# Designing a minibinder against a Chitinophaga antibiotic biosynthesis monooxygenase

Target, antibiotic biosynthesis monooxygenase from Chitinophaga: MIRIVKLTMDPARSAEFEALFATRQEAIRHYPGCSHLELWKDRSHIGVYFTYSIWDGQDSLDDYRHSPLFADVWAAIKGWFTGKPEAWSLDDRTPHLP

Starting minibinder: GESKYLKKLKEKYSDAEVKQYSDLIDKAVQDGLKSAENLGEPDSKVPELALDLLMYEGGFDSEDAMELMEKAVVEKALEELANR

Backbone model:
Amino acid sequence: MIRIVKLTMDPARSAEFEALFATRQEAIRHYPGCSHLELWKDRSHIGVYFTYSIWDGQDSLDDYRHSPLFADVWAAIKGWFTGKPEAWSLDDRTPHLP
Amino acid sequence: GESKYLKKLKEKYSDAEVKQYSDLIDKAVQDGLKSAENLGEPDSKVPELALDLLMYEGGFDSEDAMELMEKAVVEKALEELANR
């Protein structure tokens, strides 16, 4: 299951957000059921970021969402938002040819 | 009774959309309760945690719907806590 989250935050906080992500990415990446994690920055809109992750299912994502790890990260960053977060849980529909 | 915020959603959105919003409201409340339990937080934190997890859940395409849903989540979280 592909999980995309768009975060829109104060551009003055971009360096702080990237530093926070660097300290937490290892723990999130190895959370049970997570198999991938990346951070993307919008080149044209400073302060706009996307997280791209892969989870083995909704139950594993919810276990993460209910964890102290998620709560600590969210509490640190939610005051930096200048727009509401957006998120998608997606199925890969890409044809896989032989 | 039925939440006044759910009634307002029914006035503006289709039955299918209202069912989806109602399900997301219920999930957010349960997410907040589970999060508070896992964190060892007092019950007074449940509405805030539920709102955080509603925002992180996604699937909203209207600011008006999101605002009504936020109010419904807080109302329902407080009702769940009052019944304890």

All structures and binding effects described here, however plausible, are computed predictions rather than measurements.

## Round 1: Asp31Asn/Ser35His/Leu39Val

Together, these replacements in the binder's second helix are predicted to diminish binding sharply. In the starting design, Asp31 forms a salt bridge with target Arg65 and a hydrogen bond with target His66. Ser35 grazes that histidine, and Leu39 rests against target Pro68 and Ala71. The variant cannot be placed reliably, so its contacts are unknown. Losing the charge at 31 is one possible cause.

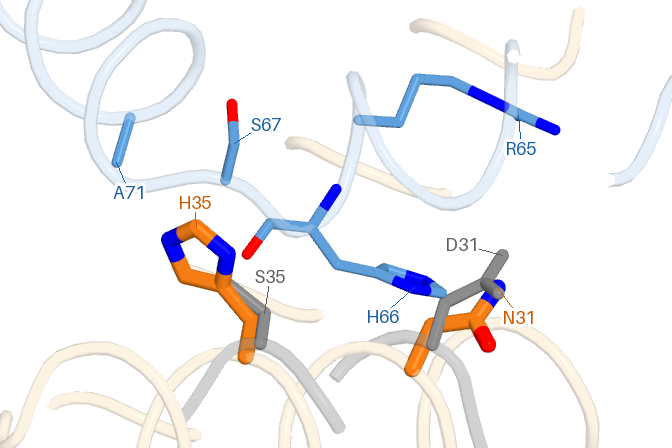
Asp31Asn and Ser35His near target Arg65, His66, Ser67 and Ala71, with old side chains gray, new ones orange and target residues blue. In every panel, a dashed line is a polar contact in that particular model; the description keeps to bonds found in a majority of the models.

## Round 2: Asp31Ser/Glu70Arg

Asp31Ser/Glu70Arg ranks far lower than the starting design and yields no dependable model of the complex. Serine cannot reproduce Asp31's salt bridge to target Arg65. Glu70, in the binder's fourth helix, pairs with target Lys84, which an arginine might repel. Either change could be responsible.

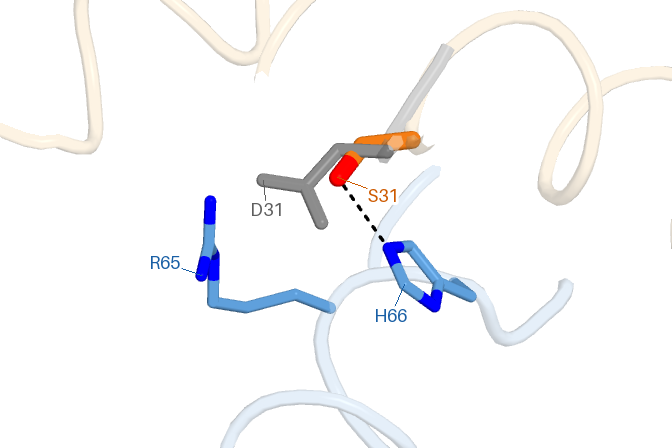
Asp31Ser beside target Arg65 and His66.

## Round 3: Leu39Asn/Gly59His

With Leu39Asn/Gly59His, computed binding goes up. Asn39 gives up leucine's contact with target Ala71, still touches Pro68, and hydrogen-bonds to the backbone of target His66.

In the loop after the binder's third helix, Gly59 only brushes target Ala87. His59 lies against target Glu86 and Trp88 and hydrogen-bonds to Trp88 and the Ala87 backbone. The main chains of binder residues 58 and 59 also bond to that of Ala87. An exposed strand offers backbone groups in need of partners, so this pairing plausibly helps, though Asn39 may contribute too. Both replacements are carried forward.

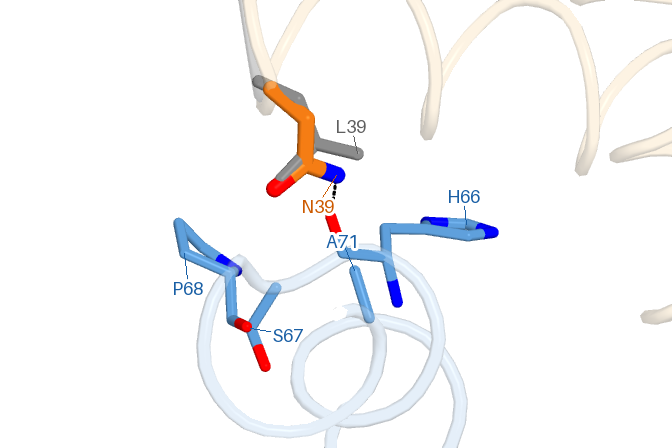
Leu39Asn with target His66, Ser67, Pro68 and Ala71.

## Round 4: Leu53His/Met55Trp/Gly58Ala

This combination ranks higher than the best design so far. In the third helix, Leu53 touches target Arg65 and Phe70. His53 loses the Phe70 contact but keeps the backbone hydrogen bond to Arg65 and adds a side-chain one, which leucine cannot make.

Trp55 leans on target Lys84, whereas methionine also reaches Pro85. Ala58 loses glycine's backbone bond to target Ala87, and His59's side chain loses its bond there too. The new bond to Arg65 may outweigh these losses, but no replacement is tested alone. All three are kept.

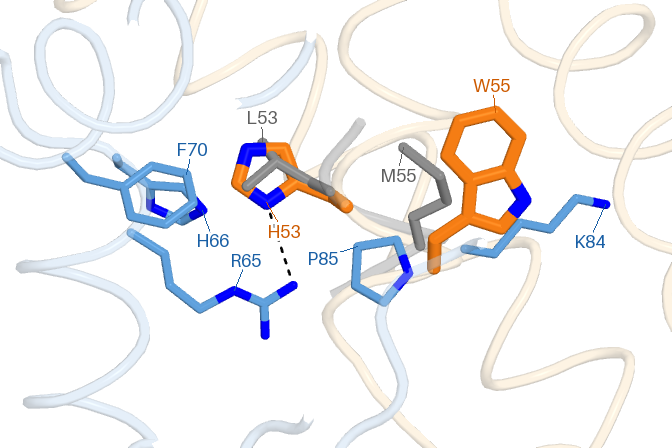
Leu53His and Met55Trp among target Arg65, His66, Phe70, Lys84 and Pro85.

## Round 5: His53Phe/Tyr56Phe

Computed binding is essentially unchanged by His53Phe/Tyr56Phe. Phe53 trades the hydrogen bonds to target Arg65 for contact with Phe70. Tyr56, in the same helix, sits among target Val5, Arg65, Phe70 and Trp74, its backbone bonded to Arg3. Phe56 retains Val5 and Trp74 but otherwise shifts to Pro85 and Ala87.

Binder Trp55 gains contacts with target Trp74, Phe81 and Lys84, while Glu57 and His59 lose backbone bonds. Added nonpolar contact seems to offset lost hydrogen bonding. The best design so far retains His53 and Tyr56.

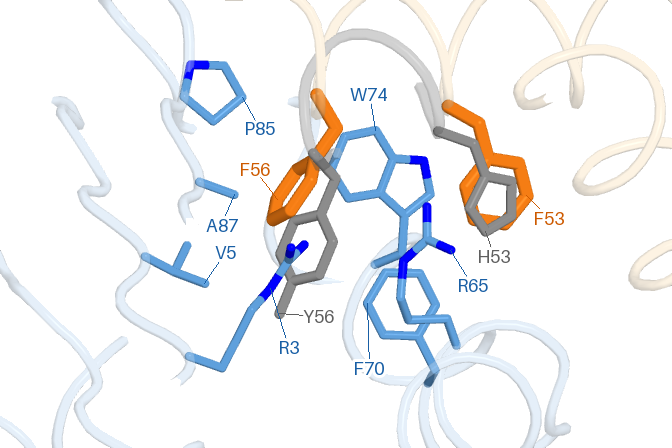
Tyr56Phe and His53Phe with target Arg3, Val5, Arg65, Phe70, Trp74, Pro85 and Ala87.

## Round 6: His59Trp/Met66Lys

His59Trp/Met66Lys is predicted to diminish binding. Trp59 preserves histidine's contacts with the target strand and adds a hydrogen bond to Glu86, so the contacts there do not explain the drop. Binder Met66, in the fourth helix, lightly touches target Lys84, while Lys66 finds no lasting partner. Putting a positive charge near that target lysine may be the cost.

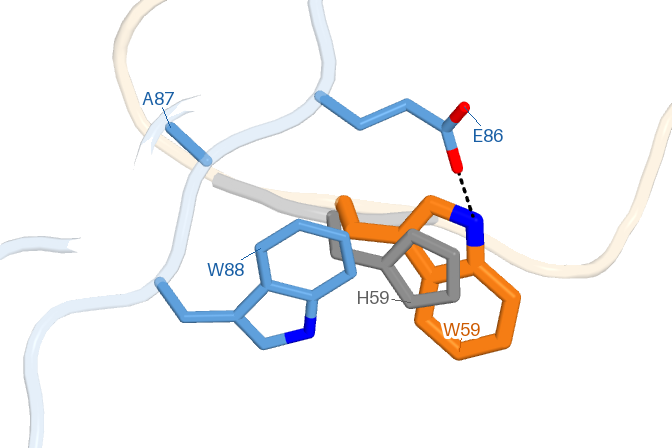
His59Trp against target Glu86, Ala87 and Trp88.

## Round 7: Glu48Trp/His53Arg

Computed binding goes down steeply with Glu48Trp/His53Arg, and the binder's placement becomes uncertain. Tryptophan cannot maintain the salt bridge from Glu48, in the third helix, to target Lys78. Arg53 would bring a positive charge beside target Arg65, where histidine hydrogen-bonds. Both changes probably make the binder a poorer match for these basic residues.

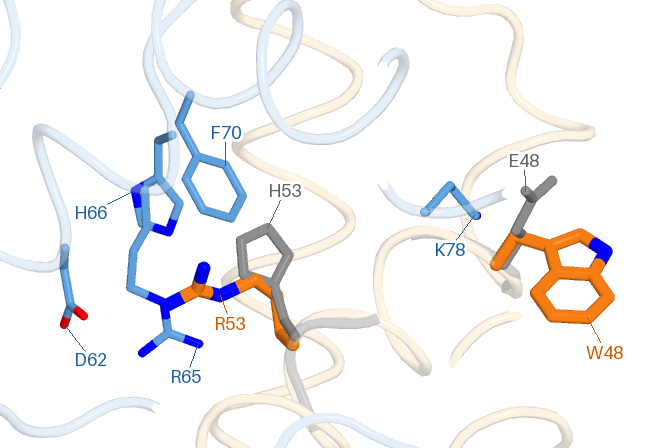
Glu48Trp and His53Arg, overlaid on the earlier design's pose, with target Asp62, Arg65, His66, Phe70 and Lys78.

## Round 8: Asn39Ala/Glu57Lys

The Asn39Ala/Glu57Lys variant ranks much lower, with no trustworthy binding arrangement. Alanine lacks the amide that bonds to the backbone of target His66. Glu57, at the end of the third helix, forms a salt bridge with target Arg65 despite lying near Asp62. Lysine might suit that aspartate, but it would likely repel the arginine.

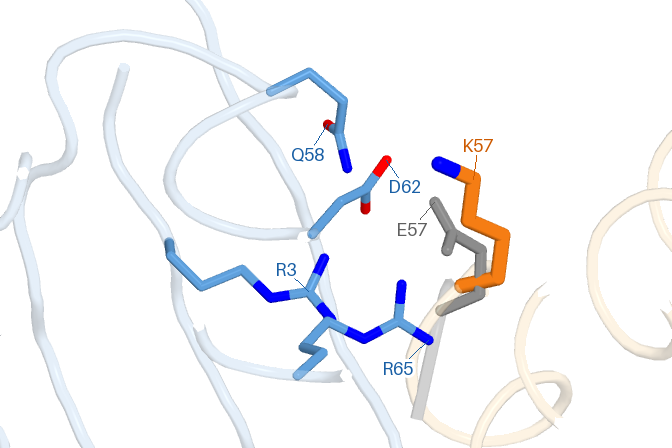
Glu57Lys near target Arg3, Gln58, Asp62 and Arg65.

## Round 9: Lys34Arg/Asn39Gly/Asp52Asn

A large loss of binding is predicted for these three replacements, and the model settles on no clear complex. Lys34, in the second helix, lies against target His66, and Asn39 bonds to that residue's backbone. Asp52, in the third helix, hydrogen-bonds to target Trp74 and forms a salt bridge with Lys78. Asparagine keeps its shape but removes its charge, which may matter. Gly39 also forfeits a hydrogen bond and could loosen its helix.

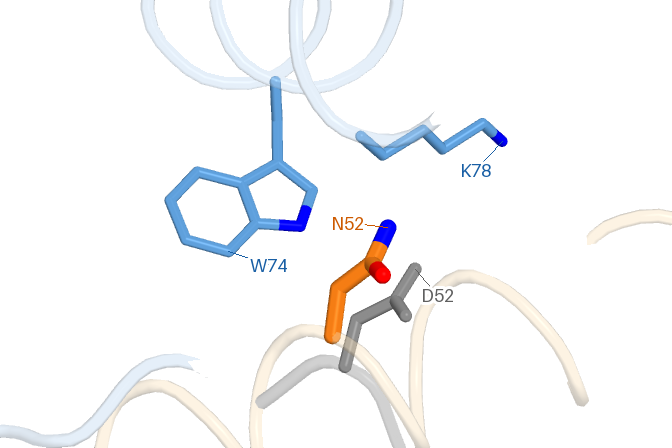
Asp52Asn beside target Trp74 and Lys78.

## Round 10: Asn39Leu/Glu48Gln

Asn39Leu/Glu48Gln ranks lower than the best design so far. The restored leucine touches target Pro68 and Ala71 again but cannot hydrogen-bond to the His66 backbone. Neutral Gln48 only skims target Lys78, without a salt bridge. Binder Ala58 and His59 gain hydrogen bonds to target Ala87, apparently too little to compensate for the lost polar contacts.

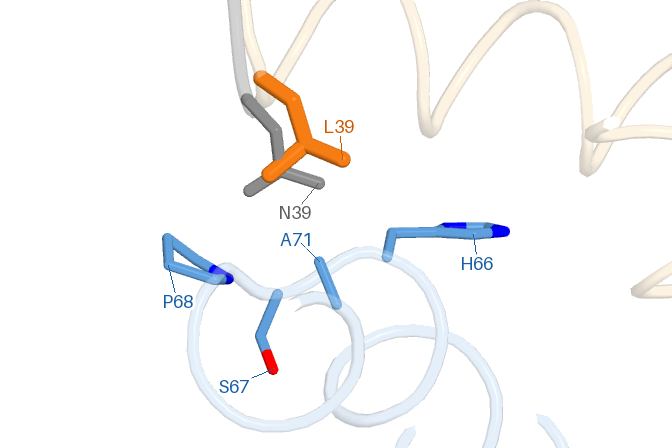
Asn39Leu with target His66, Ser67, Pro68 and Ala71.

## Round 11: Asp31Glu/Asp52Gln/Ala58Gly

Here computed binding goes down heavily, leaving no reliable structure to inspect. Glu31 keeps the negative charge, but its extra length may fit poorly between target Arg65 and His66. Gln52 removes the charge that pairs with target Lys78. Gly58 is a less likely culprit, since earlier designs accommodate it.

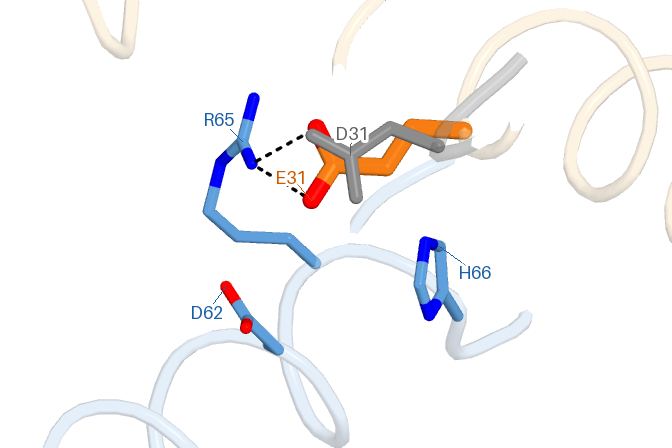
Asp31Glu near target Asp62, Arg65 and His66.

## Round 12: Ser35Asn/Asn38His

This pair in the second helix is predicted to diminish binding greatly. Where serine makes only glancing contacts, Asn35 hydrogen-bonds to the backbone of target Arg65. His38 preserves asparagine's bond to the target His66 backbone. The neighboring binder Asn39, however, loses its own bond to His66 and touches target Ala71 instead. The larger side chains may crowd this region, but the contacts alone hardly account for so large a drop.

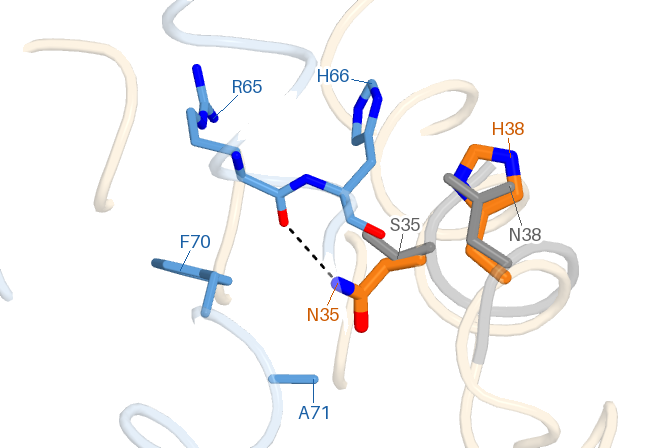
Ser35Asn and Asn38His with target Arg65, His66, Phe70 and Ala71.

## Round 13: Glu48Gln/Asp52Arg/Glu57Asp

Glu48Gln/Asp52Arg/Glu57Asp ranks far lower, and its position on the target is unresolved. Both acids that pair with target Lys78 are gone, and one becomes a positive charge that probably repels it. Asp57 remains acidic but may be too short to reach target Arg65 as glutamate does.

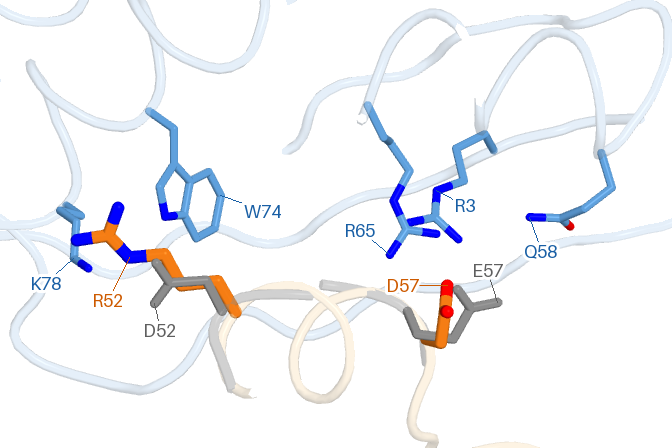
Asp52Arg and Glu57Asp, overlaid on the earlier design's pose, with target Arg3, Gln58, Arg65, Trp74 and Lys78.

## Round 14: Lys27Gln/Ser35Arg/Glu57Pro

These replacements send computed binding sharply down, and no convincing complex emerges. Gln27, in the second helix, cannot make lysine's salt bridge to target Asp62. Arg35 adds bulk and positive charge near target Arg65. Pro57 removes an acidic partner of that arginine and may distort the binder backbone that bonds to target Arg3. Their separate effects are unknown.

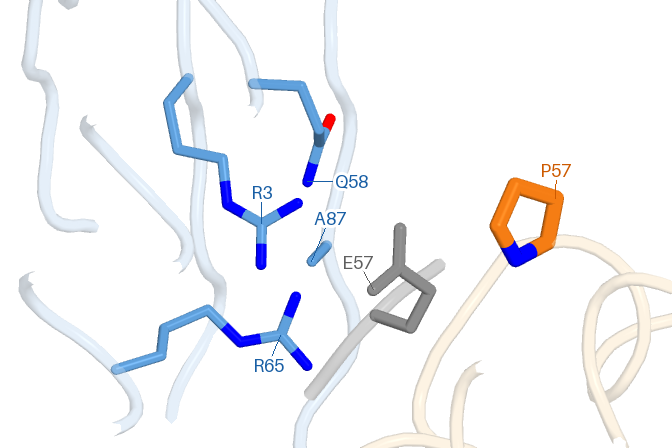
Glu57Pro, overlaid on the earlier design's pose, with target Arg3, Gln58, Arg65 and Ala87.

## Round 15: Lys34Gln/Glu70Ala

Lys34Gln/Glu70Ala is predicted to boost binding. Gln34 rests against target His66 just as lysine does, but without the charge. Ala70 gives up the salt bridge to target Lys84, which binder Met66 now contacts more fully, and Ala58 gains a backbone bond to target Ala87.

That salt bridge thus appears dispensable, so its loss alone is unlikely to explain round 2. The gain may come from a closer fit or from less positive charge near target Arg65. Both replacements join the best design so far.

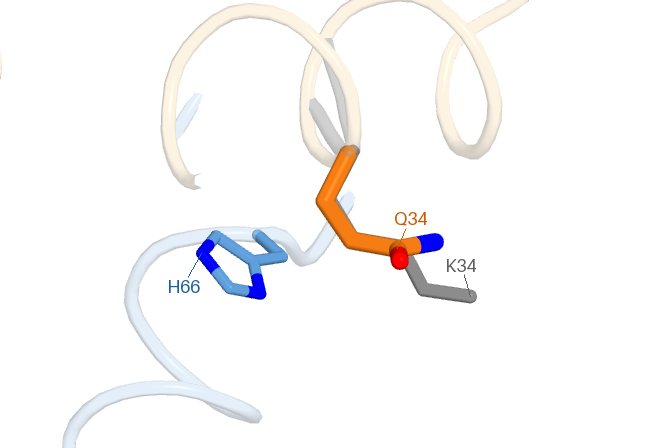
Lys34Gln beside target His66.

## Round 16: Asn38Leu/Asn39His/Asp52Trp

With this trio the design ranks much lower and cannot be positioned with any certainty. Both asparagines hydrogen-bond to the backbone of target His66, which leucine's side chain cannot do and histidine might do only with a different geometry. Trp52 puts a bulky neutral ring where a small acid engages target Trp74 and Lys78. Any of these could disrupt the fit.

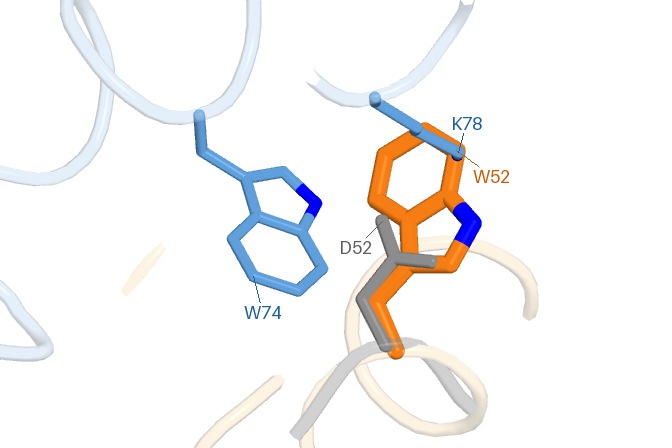
Asp52Trp, overlaid on the earlier design's pose, with target Trp74 and Lys78.

## Round 17: Trp55Glu/Ala58Ser/His59Tyr

Computed binding goes down markedly with Trp55Glu/Ala58Ser/His59Tyr. Glu55 makes only faint contact with target Lys84 and Pro85, forming no salt bridge, and binder Met66 also loses its hold on Lys84. Ser58 lacks the backbone bond to target Ala87. Tyr59 keeps most of histidine's contacts, but not the hydrogen bond to target Trp88. The lysine seems better served by nonpolar contact along its chain than by this acid, although the loop changes may share the blame.

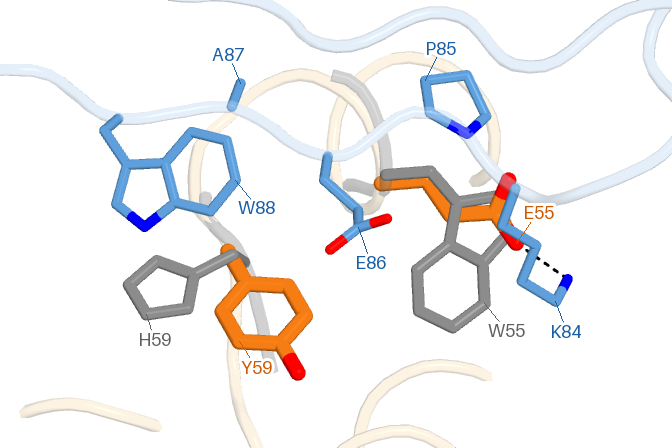
His59Tyr and Trp55Glu along target Lys84, Pro85, Glu86, Ala87 and Trp88.

## The final design

The best design overall comes from round 15 and carries Lys34Gln/Leu39Asn/Leu53His/Met55Trp/Gly58Ala/Gly59His/Glu70Ala. It ranks far higher than the starting design, and its interface is predicted with confidence.

Final sequence: GESKYLKKLKEKYSDAEVKQYSDLIDKAVQDGLQSAENNGEPDSKVPELALDHLWYEAHFDSEDAMELMAKAVVEKALEELANR

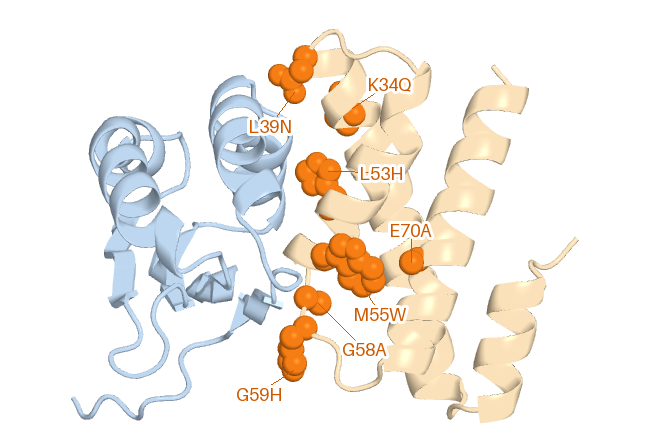
The final complex, with the target pale blue, the binder pale orange and side chains that differ from the start as orange spheres.

## What this target wants from a binder

Because every round combines replacements, preferences at single positions remain inferences. Around target Asp62, Arg65 and His66, the predictions favor binder Asp31 and Glu57 as partners for the arginine, with Lys27 pairing with the aspartate. They also favor neutral Gln34, a small residue at 35, and asparagines at 38 and 39 that bond to the target backbone.

At the center, binder Tyr56 covers target Val5, Phe70 and Trp74, with His53 bonding to Arg65. A pair of phenylalanines at these binder positions does about as well. Target Lys78 appears to want the acids Glu48 and Asp52, whereas target Lys84 is suited by nonpolar contact from Trp55 and Met66, with no acid needed at binder position 70. Along the target strand, the predictions favor backbone pairing from Ala58 and His59 to Ala87, with the histidine against Glu86 and Trp88.

The predictions argue against removing the acids at binder positions 31, 48, 52 and 57, crowding positions 35 and 38, or bringing new positive charge near target Arg65, Lys78 or Lys84.